The target is the calponin-homology (CH) domain of human plectin.

Target sequence: RVQKKTFTKWVNKHLIKAQRHISDLYEDLRDGHNLISLLEVLSGDSLPREKGRMRFHKLQNVQIALDYLRHRQVKLVNIRNDDIADGNPKLTLGLIWTIILHFQ

Starting minibinder sequence: MSEERRRRLRERVLREYPDDIEEMRDILRELYREASDSGLSPEEIERLVEEQREALIDFFAEMLAEEE

The two are predicted to dock like this:
């Protein structure tokens, strides 16, 4: 459980620069908006996002983040947009660690 | 950070969080196994997981340094 706490601290360290905050690592990344913002802060790039609230929009926003990571040649070893949109703890931890490893 | 502080914090990580490091390695092992039915041998999976062990220790040490 310390990795959930530590990864949350790391994510918030960067998200504060975009005036965002997460309270629950597994719930607050599901709609893709915080993931997109995290990647924008880490990269300095601007990414598109969908503003709708339906599951389709959440899946699209998570996919935008995953596609960006693939464009950056980050190895994503079996992480799908629905895994993140469903709040899967193991796959969320794996995704965040992959981001940490690439950008740290 | 100095080499001495880094060594101290890495030692603390290994003392205080060995189960958490192993949990992350288990998560990564499972992810690679599920993704690699067509591509990665068990030996390749263990190599990838072990390469990330040092990065995990360094990451936790860096996060401890920020708390000091």
């Amino acid at each position: 459980r310390v990795q959930k706490k530590t990864f949350t601290k790391w994510v918030n360290k960067h998200l504060i620069k975009a005036q965002r905050h997460i309270s629950d690592l597994y719930e607050d990344l599901r709609d893709g908006h915080n993931l997109i913002s995290l990647l924008e802060v880490l990269s300095g790039d601007s990414l598109p996002r969908e503003k709708g609230r339906m599951r389709f929009h959440k899946l699209q926003n998570v996919q935008i983040a995953l596609d960006y990571l693939r464009h950056r040649q980050v190895k994503l070893v079996n992480i799908r947009n629905d895994d993140i949109a469903d709040g899967n703890p193991k796959l969320t931890l794996g995704l965040i660690w992959t981001i940490i490893l690439h950008f740290q | 950070m100095s080499e001495e502080r880094r060594r101290r914090l890495r030692e603390r990580v290994l003392r205080e969080y060995p189960d958490d490091i192993e949990e992350m390695r288990d998560i990564l092992r499972e992810l690679y196994r599920e993704a690699s039915d067509s591509g990665l041998s068990p030996e390749e999976i263990e190599r990838l997981v072990e390469e990330q062990r040092e990065a995990l220790i360094d990451f936790f040490a860096e996060m401890l340094a920020e708390e000091e």

All structures and changes in binding described here are computed predictions, not measurements.

The first trial changes binder phenylalanine 59 to asparagine. In the parent, meaning the best design so far, this helix 2 residue lies against target Thr6, Phe7, Trp10, Trp97, Ile100 and Gln104. Predicted affinity declines steeply, and the substitution is discarded. The variant cannot be placed reliably on the target, probably because a small polar amide cannot fill this largely hydrophobic site.

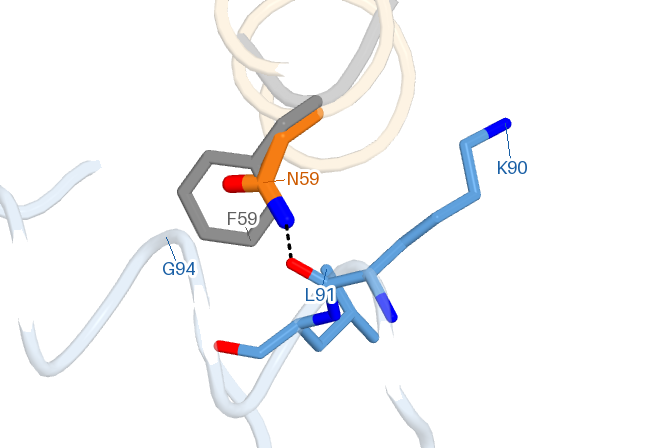
Phenylalanine 59 (gray) to asparagine (orange), with the parent overlaid on the new pose and target Lys90, Leu91 and Gly94 in blue. These views use one predicted model apiece and draw its polar contacts as dashes; the discussion ignores those that don't recur across predictions.

The second trial changes the same phenylalanine 59 to tyrosine, adding a hydroxyl to the ring. In silico, this should greatly lower affinity, so Phe59 stays. Again no dependable binding pose emerges. Aromatic character alone appears insufficient, and the site may lack either room or a hydrogen-bond partner for the hydroxyl.

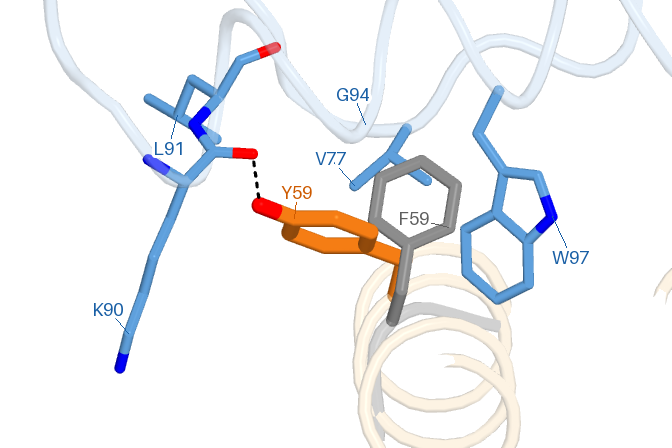
Phenylalanine 59 to tyrosine, with the parent overlaid on the new pose beside target Val77, Lys90, Leu91 and Trp97.

The third trial combines leucine 31 to aspartate with alanine 35 to tyrosine in binder helix 1, where the original residues touch target Leu91 and Val77, respectively. The modelled binder probably underperforms the parent and is set aside. Asp31 contacts target Val77 and Tyr35 contacts target Lys75 and Val77, while binder Tyr32 loses its contact with that valine. A carboxylate may be costly on this nonpolar surface, but the trial does not separate the substitutions.

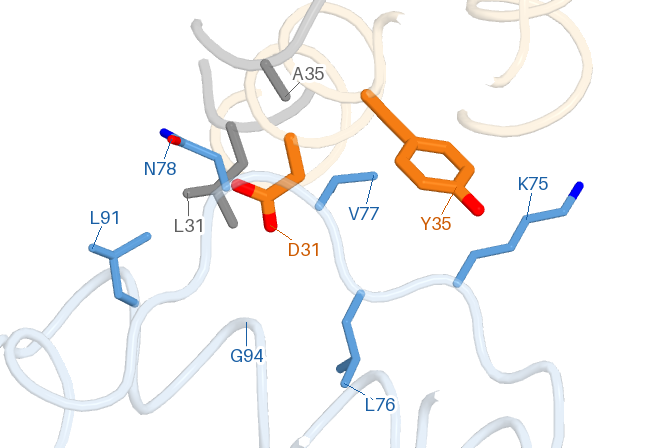
Leucine 31 to aspartate and alanine 35 to tyrosine, with target Lys75, Val77, Asn78 and Leu91.

The fourth trial pairs leucine 31 to glutamine with serine 36 to glycine. Binder Leu31 rests on target Leu91, whereas Ser36, in a binder loop, has no persistent target contact. Predicted affinity improves, and both substitutions enter the parent. Gln31 keeps target Leu91 and adds Val77, while Gly36 forms no lasting contact. Glutamine may span the patch without burying a charge, and glycine may relax the loop, but neither can be credited alone.

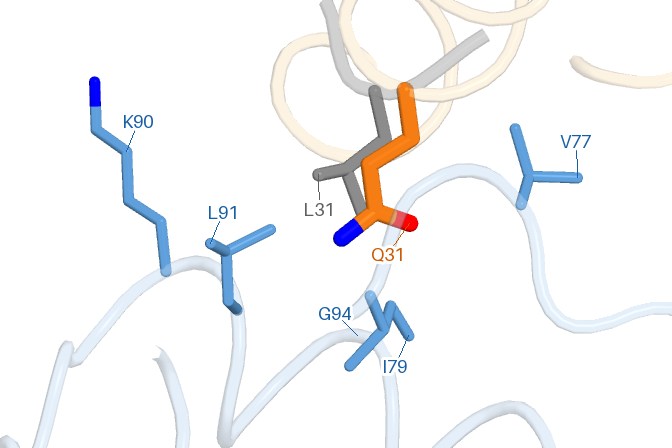
Leucine 31 to glutamine, with target Val77, Ile79, Lys90 and Leu91.

The fifth trial changes arginine 5 to glutamate and glutamate 34 to alanine in binder helix 1. Arg5 has no regular target partner, and Glu34 hydrogen-bonds to target Asn78. In silico, the pair should leave affinity about the same, and it is not kept. Glu5 also lacks a partner, Ala34 rests against target Asn78, and binder Asp20 gains a backbone hydrogen bond with target Gln3. The bond from Glu34 seems dispensable.

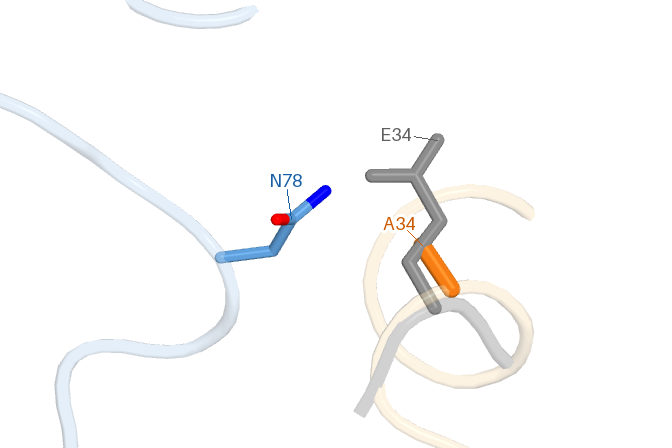
Glutamate 34 to alanine, with target Asn78.

The sixth trial makes alanine 35 to tyrosine alone, at a binder position that now only grazes target Val77. This variant is predicted to perform like the parent, which is retained. Tyr35 lies against target Asn78 and hydrogen-bonds to it, and binder Ser38 gains a backbone hydrogen bond with target Lys75. This tolerance points to Asp31 as the likelier liability in the third trial, although the parents differ.

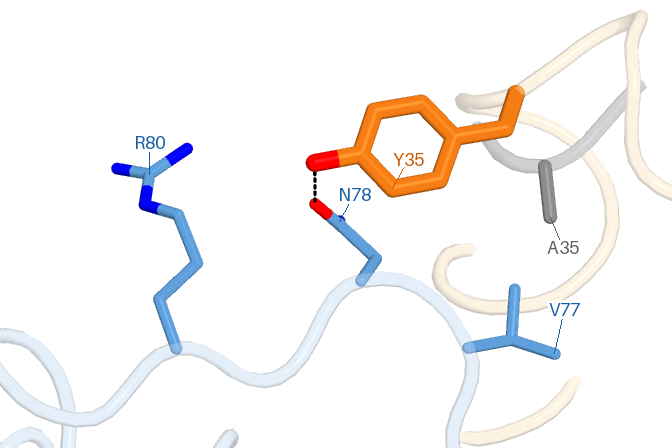
Alanine 35 to tyrosine, with target Val77, Asn78 and Arg80.

The seventh trial changes glutamine 52 to glycine, removing a helix 2 side chain that hydrogen-bonds to target Trp97. Computed affinity shows no real departure from the parent, and Gln52 stays. Gly52 only brushes target Trp97 and Leu101. Elsewhere, binder Gln31 gains a hydrogen bond to target Thr98 and binder Glu66 a salt bridge to target Lys9, while binder Leu28 and Tyr32 lose contacts. These gains and losses may cancel.

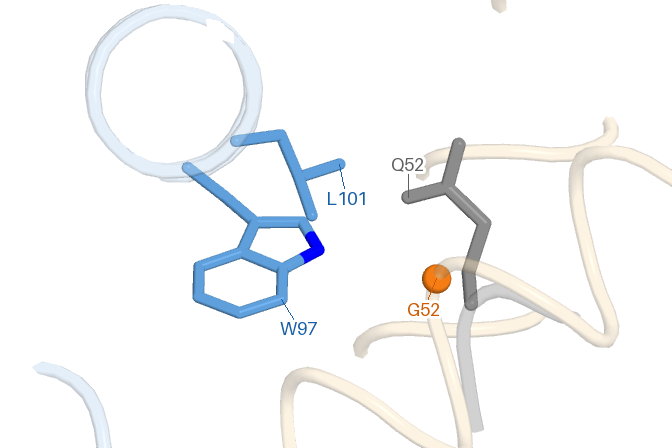
Glutamine 52 to glycine, with target Trp97 and Leu101.

The eighth trial changes methionine 24 to valine in helix 1, where the methionine reaches target Gln3, Phe7, Leu93 and Trp97. In silico, affinity should hardly change, and the parent stands. The shorter Val24 keeps only target Gln3 and Trp97. New hydrogen bonds from binder Asp20 and Gln31 might compensate, but Glu34 and Gln52 lose theirs, so the contacts do not fully explain the tolerance.

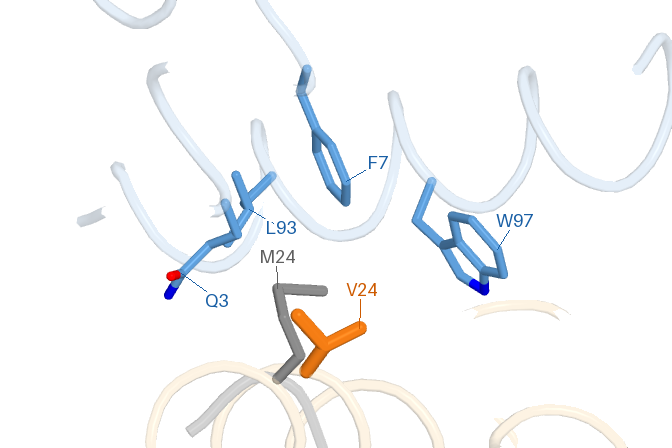
Methionine 24 to valine, with target Gln3, Phe7, Leu93 and Trp97.

The ninth trial changes binder glutamine 31 to lysine, replacing the amide beside target Val77 and Leu91. The binder bearing Lys31 is predicted to underperform the parent and is discarded. Lys31 keeps target Val77 and hydrogen-bonds to Thr98 but leaves Leu91, and binder Leu28 and Tyr32 lose their contacts with target Trp97 and Val77. Together with the less certain aspartate result, this suggests that the patch disfavors charge of either sign.

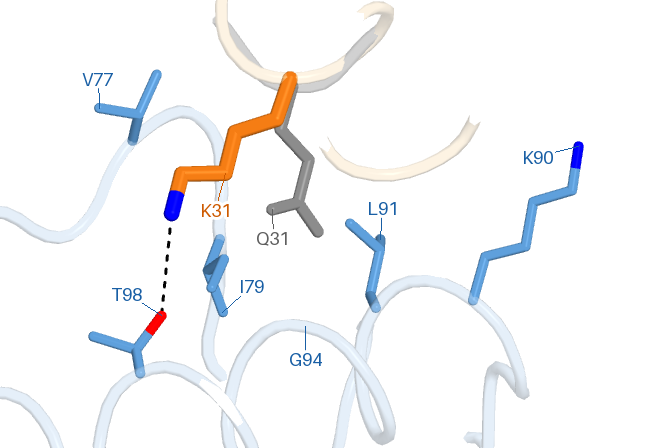
Glutamine 31 to lysine, with target Val77, Ile79, Leu91 and Thr98.

The tenth trial changes glutamate 67 to tryptophan near the end of helix 2, where the glutamate forms a salt bridge with target Lys9. Predicted affinity is essentially unchanged, so Glu67 stays. Trp67 lies along target Lys5, Thr6 and Lys9, while binder Met63 loses contact with target Lys9 and Trp10. The large ring probably repays only what it displaces.

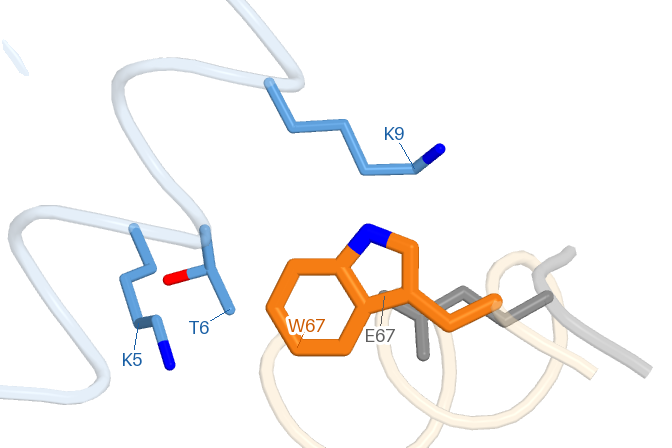
Glutamate 67 to tryptophan, with target Lys5, Thr6 and Lys9.

The eleventh trial changes aspartate 20 to asparagine in helix 1. Asp20 touches target Val2 and hydrogen-bonds to its backbone. In silico, the substitution should not appreciably alter affinity, and it is not adopted. Asn20 still touches Val2 but bonds to target Gln3 instead, suggesting that a small polar residue serves here with or without a charge.

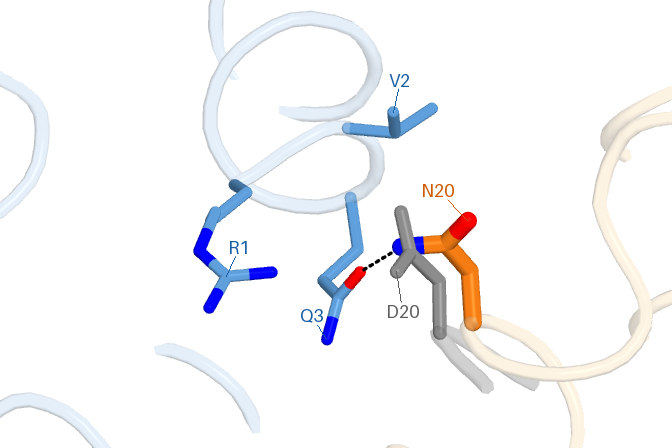
Aspartate 20 to asparagine, with target Arg1, Val2 and Gln3.

The twelfth trial changes tyrosine 17 to leucine, at a helix 1 position that also contacts target Val2. The binder bearing Leu17 is predicted to outperform the parent and replaces it. Leucine touches the same valine, so the contacts alone do not explain the gain. A compact aliphatic side chain may fit against it better than a phenol ring does.

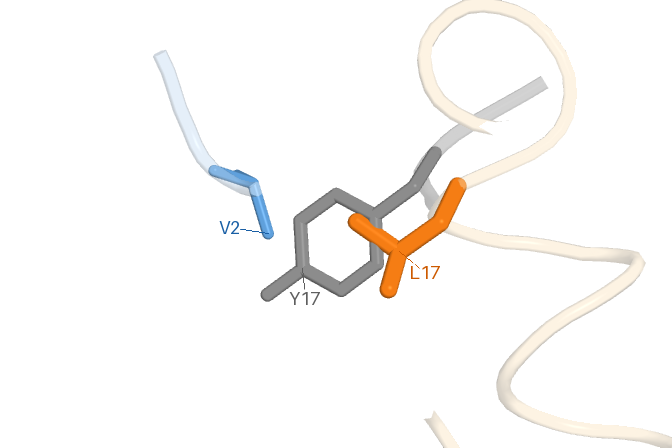
Tyrosine 17 to leucine, with target Val2.

The thirteenth trial changes leucine 28 to tryptophan, where helix 1 meets target Trp97. Computed affinity stays level with the parent, which is kept. Trp28 contacts the same target residue, and binder Asp20 and Ile27 gain contacts, but binder Gln31 loses target Ile79 and Leu91. The extra bulk seems to redistribute packing without improving it.

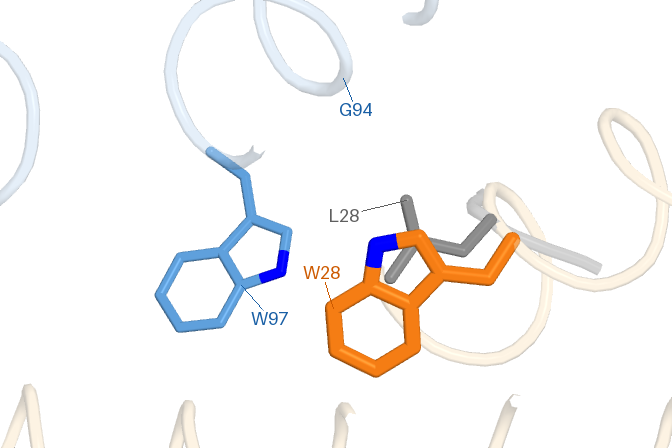
Leucine 28 to tryptophan, with target Gly94 and Trp97.

The fourteenth trial combines glutamate 23 to aspartate in helix 1 with glutamate 62 to tyrosine in helix 2. Glu23 hydrogen-bonds to target Gln3, and Glu62 just skims target Gln104. In silico, the pair should raise affinity slightly, and both are carried forward. Asp23 scarcely reaches Gln3, whereas Tyr62 rests on Gln104 and hydrogen-bonds to target Lys13. Binder Phe59 loses its contact with Gln104, and binder Glu66 its salt bridge to Lys13. The tyrosine may outweigh these losses, though its effect is not isolated.

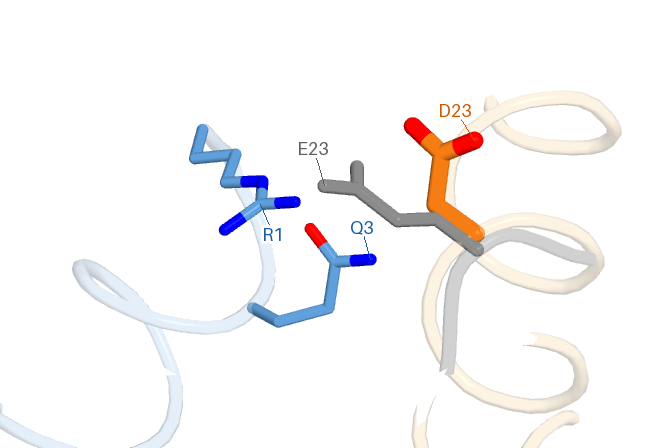
Glutamate 23 to aspartate, with target Arg1 and Gln3.

The fifteenth trial changes binder leucine 28 to isoleucine, again opposite target Trp97. The variant is predicted to outperform the parent slightly and takes its place. Ile28 keeps the Trp97 contact, while binder Gln31 loses target Leu91. No added contact accounts for the gain. Since the larger tryptophan makes little difference here, side-chain shape may matter more than size.

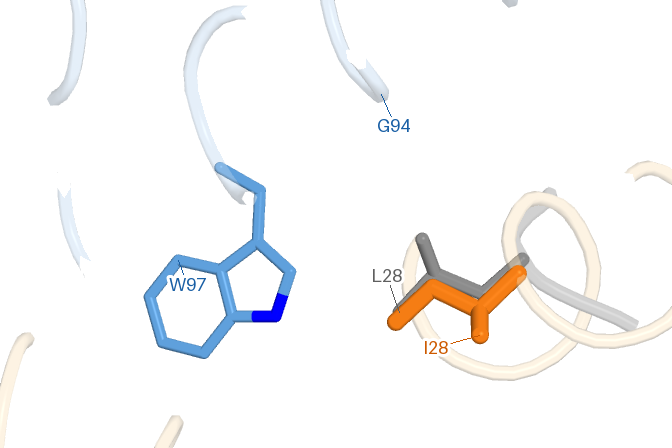
Leucine 28 to isoleucine, with target Gly94 and Trp97.

The sixteenth trial changes glutamate 30 to aspartate, shortening a helix 1 residue that forms a salt bridge with target Lys90. Predicted affinity is about that of the parent, and Glu30 stays. Asp30 makes only marginal contact with Lys90, and binder Gln31 no longer lies against target Val77. The salt bridge probably adds little, as is common when water competes for both charges.

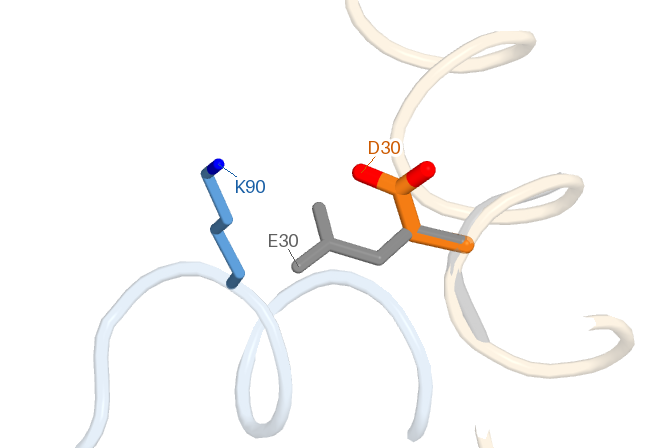
Glutamate 30 to aspartate, with target Lys90.

The best design is the one from the fifteenth trial, carrying Leu17, Asp23, Ile28, Gln31, Gly36 and Tyr62. Its interface is modelled with confidence, and it is predicted to bind far better than the starting design.

Final sequence: MSEERRRRLRERVLRELPDDIEDMRDIIREQYREAGDSGLSPEEIERLVEEQREALIDFFAYMLAEEE

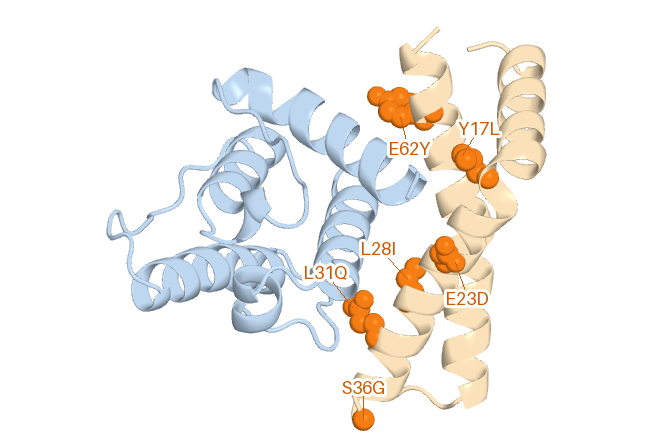
The final complex, with the target in pale blue, the binder in pale orange and side chains that differ from the start as orange spheres.

Against this target, the predictions favor a hydrophobic center built on binder Phe59, seated among target Phe7, Trp10, Trp97 and Ile100. Binder Met24, Ile28, Ala55 and Leu56 complete the packing around Trp97, with valine tolerated at position 24 and isoleucine slightly preferred at 28. Around this center, they favor leucine over tyrosine at binder position 17, against target Val2, and an uncharged glutamine at 31, beside target Val77 and Ile79. Binder Gly36 is supported only together with Gln31, and Asp23 and Tyr62 only as a pair.

The polar contacts at binder positions 20, 30, 34, 52 and 67 appear replaceable, and large aromatic residues at 28, 35 or 67 bring no predicted gain. The changes to avoid are a polar group at position 59, even a single hydroxyl, and lysine or probably aspartate at position 31.